# An antibody Fv on the sheet of a sulfur carrier protein

The surface this antibody covers is mostly exposed beta sheet, with greasy side chains in the middle and polar loops on either side. It belongs to a bacterial molybdopterin synthase sulfur carrier subunit.

Target sequence: MEVKVLYFAKIREELGKNSETIRFTGKTTEDLRVLLKNKYPNLAPIIEISRIAVNGEYYEGPLREGDTVAIIPPVSGG

Starting Fv: VH: QVQLQQSGGGSVKPGGSLKLSCSASGFTSSVNYSSWVRQTPEKRLEWVASMLFDGETYYPDTVKGRFTISRDTVKNIVYLQMSSLRSEDTAMYYCVRDNFVKYYWGQGTTVTVSS VL: DVLLTQTPLSLPVSLGEQASISCRSSQSLQEDDWFGDLEWYLQKPGQSPKLLIYKASNRASGVPDRFSGSGSGTDFTLKISRVEAEDLGIYYCFQDDNLRYTFGGGTKLEIK

HC and LC mark the antibody's heavy and light chains, and residues without either label are the target's. Numbering is sequential along each chain. All structures and binding outcomes here are inferred by computation, not observed in experiments.

At the start, HC L52, HC F53, HC F100 and LC W34 cover the hydrophobic patch formed by L6, F8 and I72. CDR-H1 follows the loop from N55 to Y58, while CDR-L1 reaches S19 on the other side. HC E56 forms a salt bridge with R12, on a helix. Each trial is compared with the parent, the best design so far.

## The aromatic contacts at F8

Trial 1 makes HC F53L + LC F35N, and predicted binding is much weaker. In the parent, HC F53 lies against F8 and I72, whereas LC F35 has no lasting contact with the target. The variant cannot be placed reliably. Losing a broad ring over two hydrophobic residues is a plausible cause, but the paired changes cannot be separated.

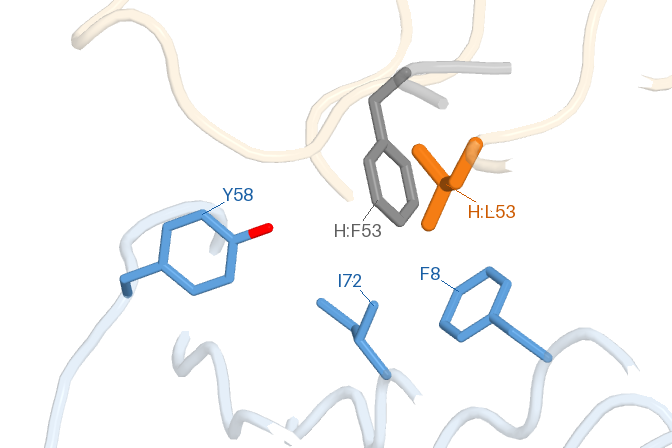
HC F53L beside F8, Y58 and I72, with the old side chain in gray, the new one in orange and target residues in blue. Throughout, dashed lines are the polar contacts of just the one model drawn; a bond that most other predictions lack is treated as absent in the text.

Trial 2, HC F100S, scores far below the parent. This CDR-H3 phenylalanine rests on L6 and F8, and with serine there the binding position becomes uncertain. A small polar side chain probably leaves both greasy residues poorly covered.

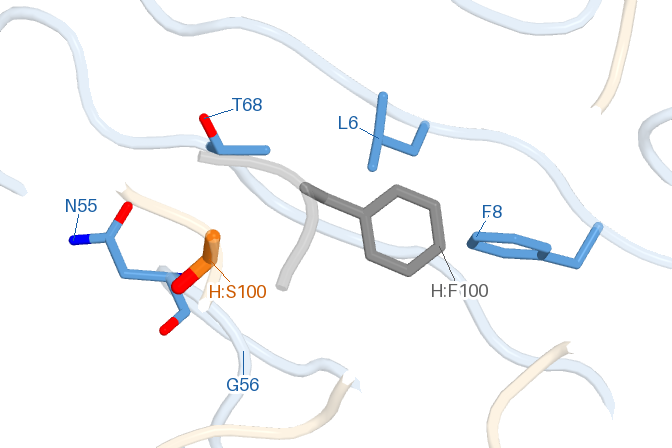
HC F100S, laid onto the parent's pose, with L6, F8, N55, G56 and T68.

## The rim at R12 and E57

With HC T28S + LC N98L in trial 3, predicted binding is essentially unchanged. HC residue 28 only grazes E57, as threonine or as serine. Leucine at LC 98 keeps the contact with N18 but cannot make the asparagine's hydrogen bond to R12. That bond seems to contribute little, perhaps because water can replace it. The starting design remains the parent.

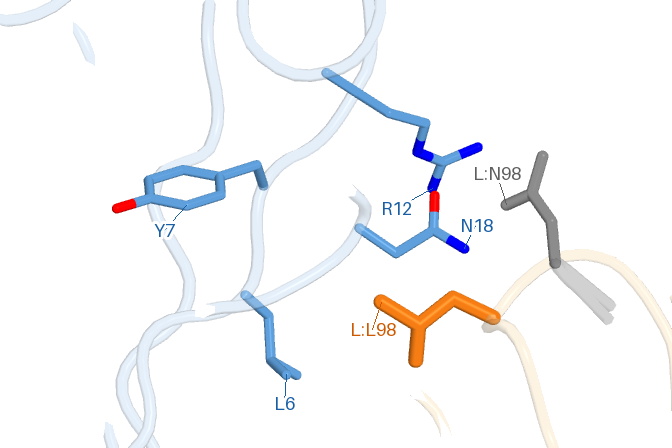
LC N98L near L6, Y7, R12 and N18.

Trial 4 brings HC T28K + HC S30M and scores about level with the parent. The lysine finds no stable partner, even with acidic E57 nearby. HC S30 shares a backbone hydrogen bond with G56 and leans on Y58, but methionine merely brushes that loop.

The neighbors rearrange too. HC S29 trades its backbone bond to E57 for one to Y58, HC N99 meets G56 as HC V31 stops packing there, and LC N98 leaves N18. LC D32 gains a bond to the S19 backbone. Gains and losses may cancel, and neither change is kept.

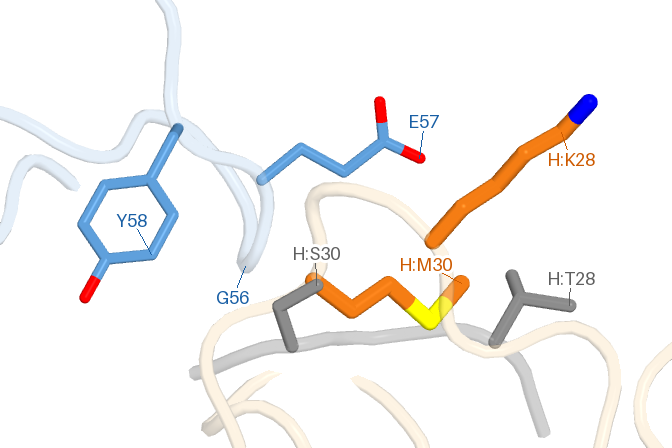
HC T28K + HC S30M alongside G56, E57 and Y58.

## The hydrophobic patch

HC L52V, in trial 5, makes predicted binding far weaker. The CDR-H2 leucine touches F8, and the valine variant has no dependable docking position. Valine is also hydrophobic, but it is shorter and branches closer to the backbone, so it may simply fail to reach the ring.

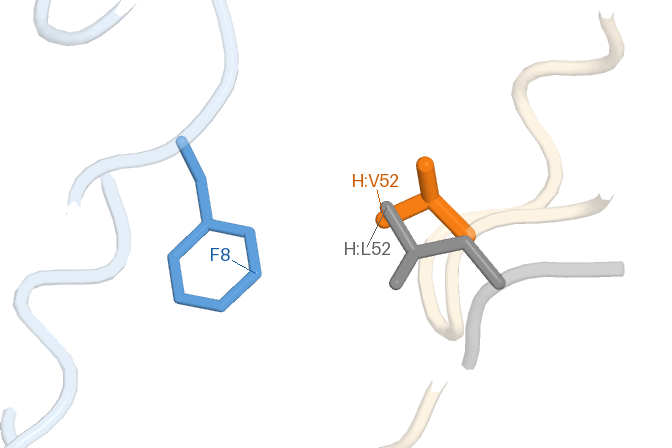
HC L52V next to F8.

In trial 6, HC S30A + HC F100Y scores far below the parent. The original residues hold the G56 loop and the L6–F8 pair respectively, and the variant's placement is too uncertain to show what survives. Tyrosine keeps the ring but adds a hydroxyl, which could be costly to bury against hydrophobic residues. Neither change is tested alone, so this remains a guess.

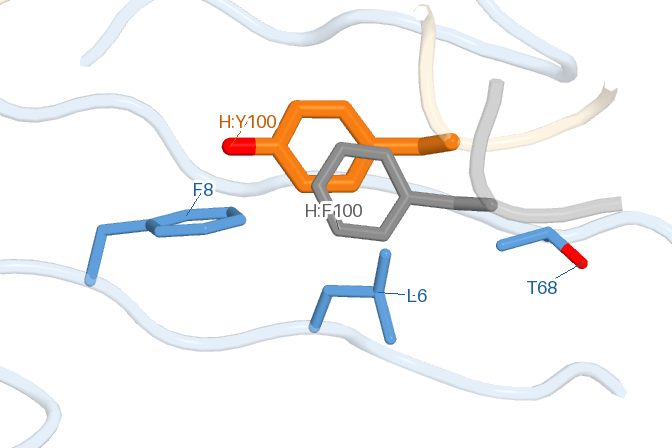
HC F100Y with L6, F8 and T68.

Trial 7 pairs HC V31L + LC W34E, and predicted binding is much weaker. HC V31 nestles among A53, G56, Y58 and I72 and bonds to the G56 backbone. LC W34 covers L6 and bonds to S19 through its own backbone. No convincing complex emerges. Leucine may crowd the valine's niche, glutamate may put a charge against L6, or both may matter.

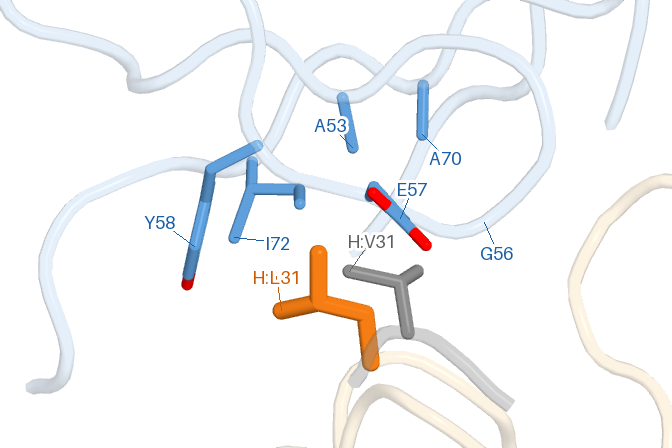
HC V31L among A53, G56, E57, Y58, A70 and I72.

## CDR-H1 and CDR-H3 around the G56 loop

For trial 8 the change is HC S29Y, and predicted binding is stronger. The serine touches G56 and makes a backbone hydrogen bond to E57. Tyrosine gives up that bond but lies against both residues, while across the interface LC N98 loses touch with N18. Glycine has no side chain, so a flat ring can settle close to it, and the added coverage probably outweighs the losses. This design becomes the parent.

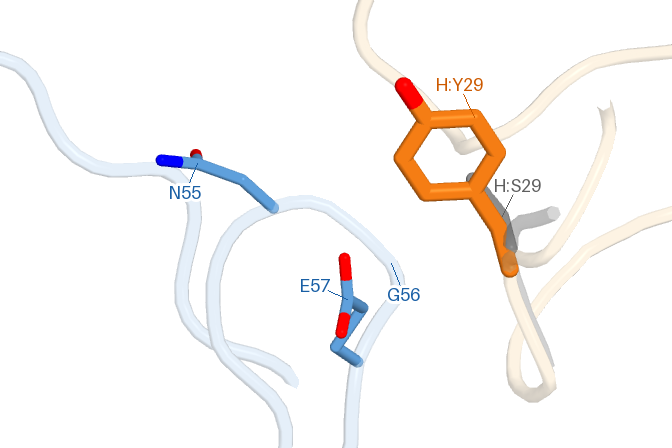
HC S29Y beside N55, G56 and E57.

Trial 9, HC F100L, scores below the new parent. Leucine still reaches L6 but loses F8. Added contacts from LC W34 to G16 and K17, and from LC N98 to N18, do not make up the difference. Read alongside serine and tyrosine, this suggests that the site prefers a large, wholly nonpolar ring spanning both L6 and F8.

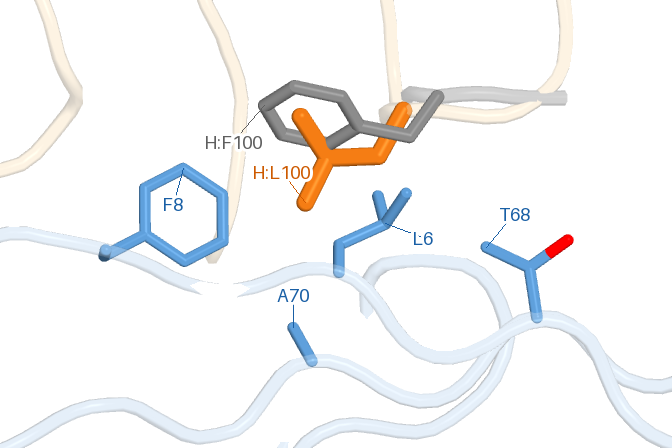
HC F100L with L6, F8, T68 and A70.

Predicted binding for trial 10, HC S30T + HC N99D, is far weaker. In the parent, HC S30 bonds to G56 and rests on Y58, while HC N99 only skims N55 and G56. The variant has no trustworthy placement. Threonine adds a branch close to a backbone contact, and aspartate brings negative charge toward the loop carrying E57. Either could be responsible.

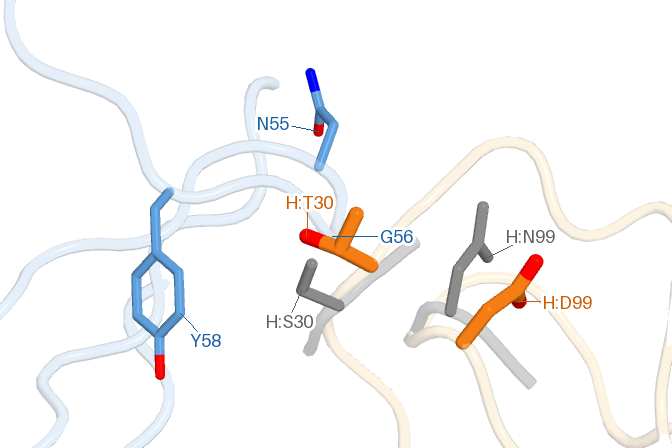
HC S30T + HC N99D near N55, G56 and Y58.

## CDR-L1 along N18 and S19

Trial 11 introduces LC E31R + LC D33Q and scores above the parent. LC residue 31 has no consistent contact before or after. LC D33 only grazes K4, N18 and S19, whereas the glutamine makes a backbone hydrogen bond to S19, and LC D32 gains one to N18.

Both new bonds use the antibody's backbone, so the changes may help by reshaping a very acidic loop or easing repulsion within it. Neither can claim the credit alone, and both pass into the new parent.

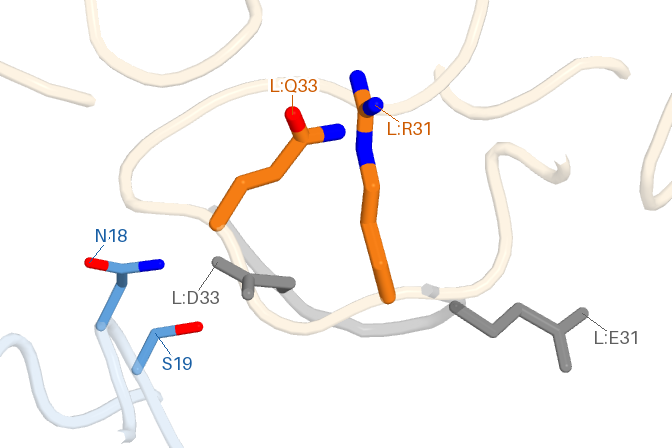
LC E31R + LC D33Q beside N18 and S19.

In trial 12, LC D32N + LC F35N gives much weaker predicted binding. The parent's LC D32 bonds to N18 through its backbone, and LC F35 now just brushes K4. With asparagine at both sites, the Fv has no well-defined position on the target.

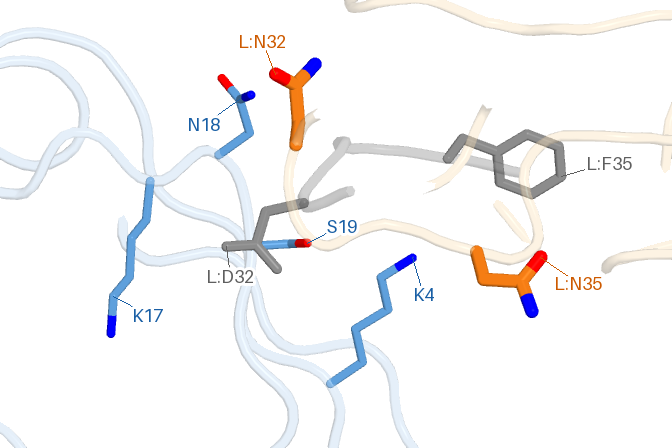
LC D32N + LC F35N, laid onto the parent's pose, with K4, K17, N18 and S19.

Trial 13 tests LC D32N alone, and it also scores far below the parent. Placement is again uncertain, so this change is enough to account for the previous result. The backbone bond to N18 does not explain it, since asparagine could make that bond too. The carboxylate may hold the loop in shape or be attracted to nearby K17.

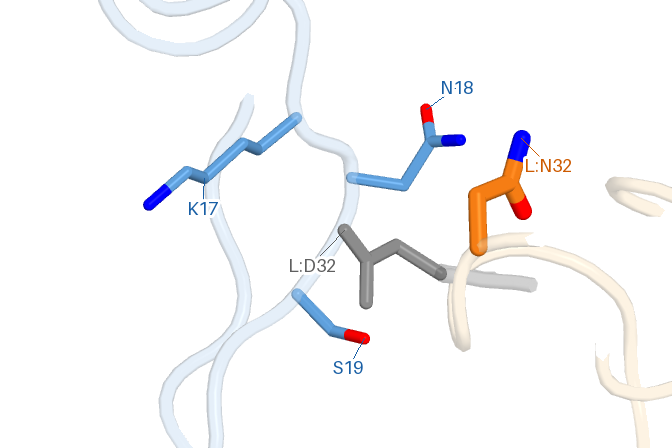
LC D32N, laid onto the parent's pose, with K17, N18 and S19.

## The flanks at Y58 and K4

With HC S30M in trial 14, predicted binding is far weaker. The serine's contacts with G56 and Y58 give way to a complex that cannot be modelled with confidence. Methionine was tolerated in trial 4, alongside HC T28K, when HC S29 shifted to bond with Y58. The present parent has tyrosine at HC 29 and may be unable to adjust in that way, although its LC differs as well.

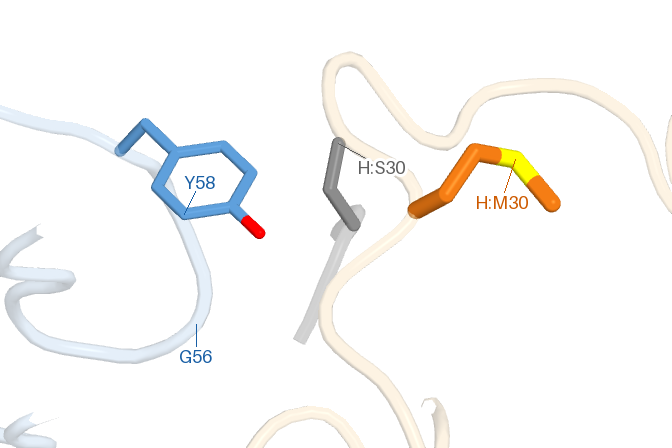
HC S30M against G56 and Y58.

Trial 15, HC S30A + LC F35N, scores above the parent. Alanine keeps both the G56 backbone bond and the contact with Y58, so the serine hydroxyl appears dispensable. Asparagine grazes K4 just as phenylalanine did, and the bond from LC D32 to N18 now joins backbone to backbone. These small shifts do not reveal which change helps.

Both changes are carried forward. Their appearance in trials 1 and 6 now casts more suspicion on their partners there, HC F53L and HC F100Y, though the parent was different.

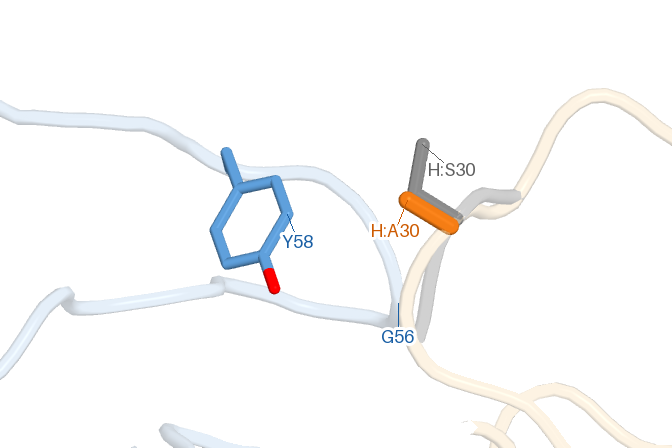
HC S30A against G56 and Y58.

Trial 16 makes HC N99D + LC N35R, and predicted binding is much weaker. The two asparagines have only glancing contacts, HC N99 with N55 and G56 and LC N35 with K4, yet the variant cannot be docked reliably. Arginine could be repelled by K4. HC N99D has now appeared in two pairs that score far below their parents, which makes it suspect, but it is never isolated.

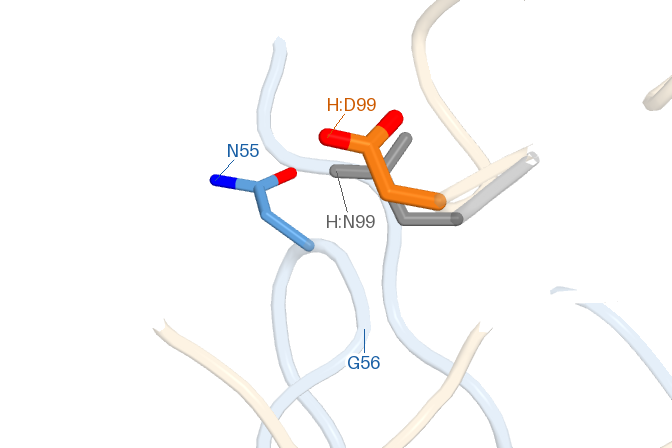
HC N99D, laid onto the parent's pose, with N55 and G56.

## What this surface asks of a binder

The best design is the one from trial 15, carrying HC S29Y + HC S30A + LC E31R + LC D33Q + LC F35N. It scores far above the start, and its interface is predicted with confidence.

Final Fv: VH: QVQLQQSGGGSVKPGGSLKLSCSASGFTYAVNYSSWVRQTPEKRLEWVASMLFDGETYYPDTVKGRFTISRDTVKNIVYLQMSSLRSEDTAMYYCVRDNFVKYYWGQGTTVTVSS VL: DVLLTQTPLSLPVSLGEQASISCRSSQSLQRDQWNGDLEWYLQKPGQSPKLLIYKASNRASGVPDRFSGSGSGTDFTLKISRVEAEDLGIYYCFQDDNLRYTFGGGTKLEIK

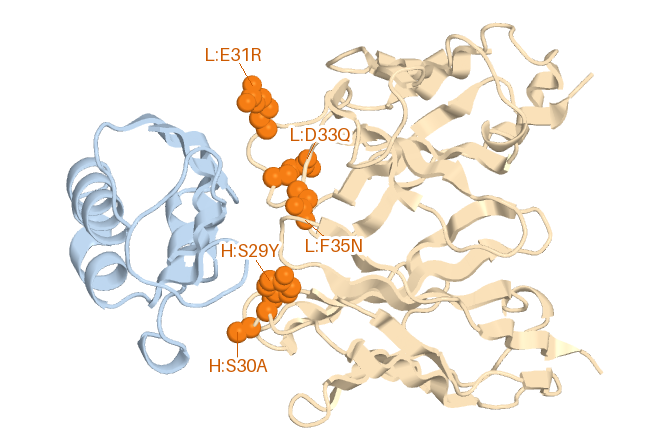
The whole final complex, with the target in pale blue, the binder in pale orange and side chains that differ from the start as orange spheres.

The predictions favor full hydrophobic coverage of L6, F8 and I72. Phenylalanine at HC 100 and leucine at HC 52 have the clearest support, since smaller replacements score lower on their own. HC F53, HC V31 and LC W34 also look worth keeping, on evidence from paired changes. In the final model, the tryptophan reaches L6, F8, R12 and N18.

Along the G56 loop, the predictions favor tyrosine at HC 29 and a small residue at HC 30 that preserves the backbone bond to G56. At N18 and S19, they favor a CDR-L1 that offers backbone hydrogen bonds, with aspartate at LC 32 and the arginine and glutamine pair around it. HC 28 and LC 98 appear more forgiving.

The predictions argue against shrinking the central hydrophobic side chains or making them polar, placing a long residue at HC 30 beside the tyrosine, and neutralizing LC D32. More tentatively, they disfavor new charges at HC 99 and LC 35.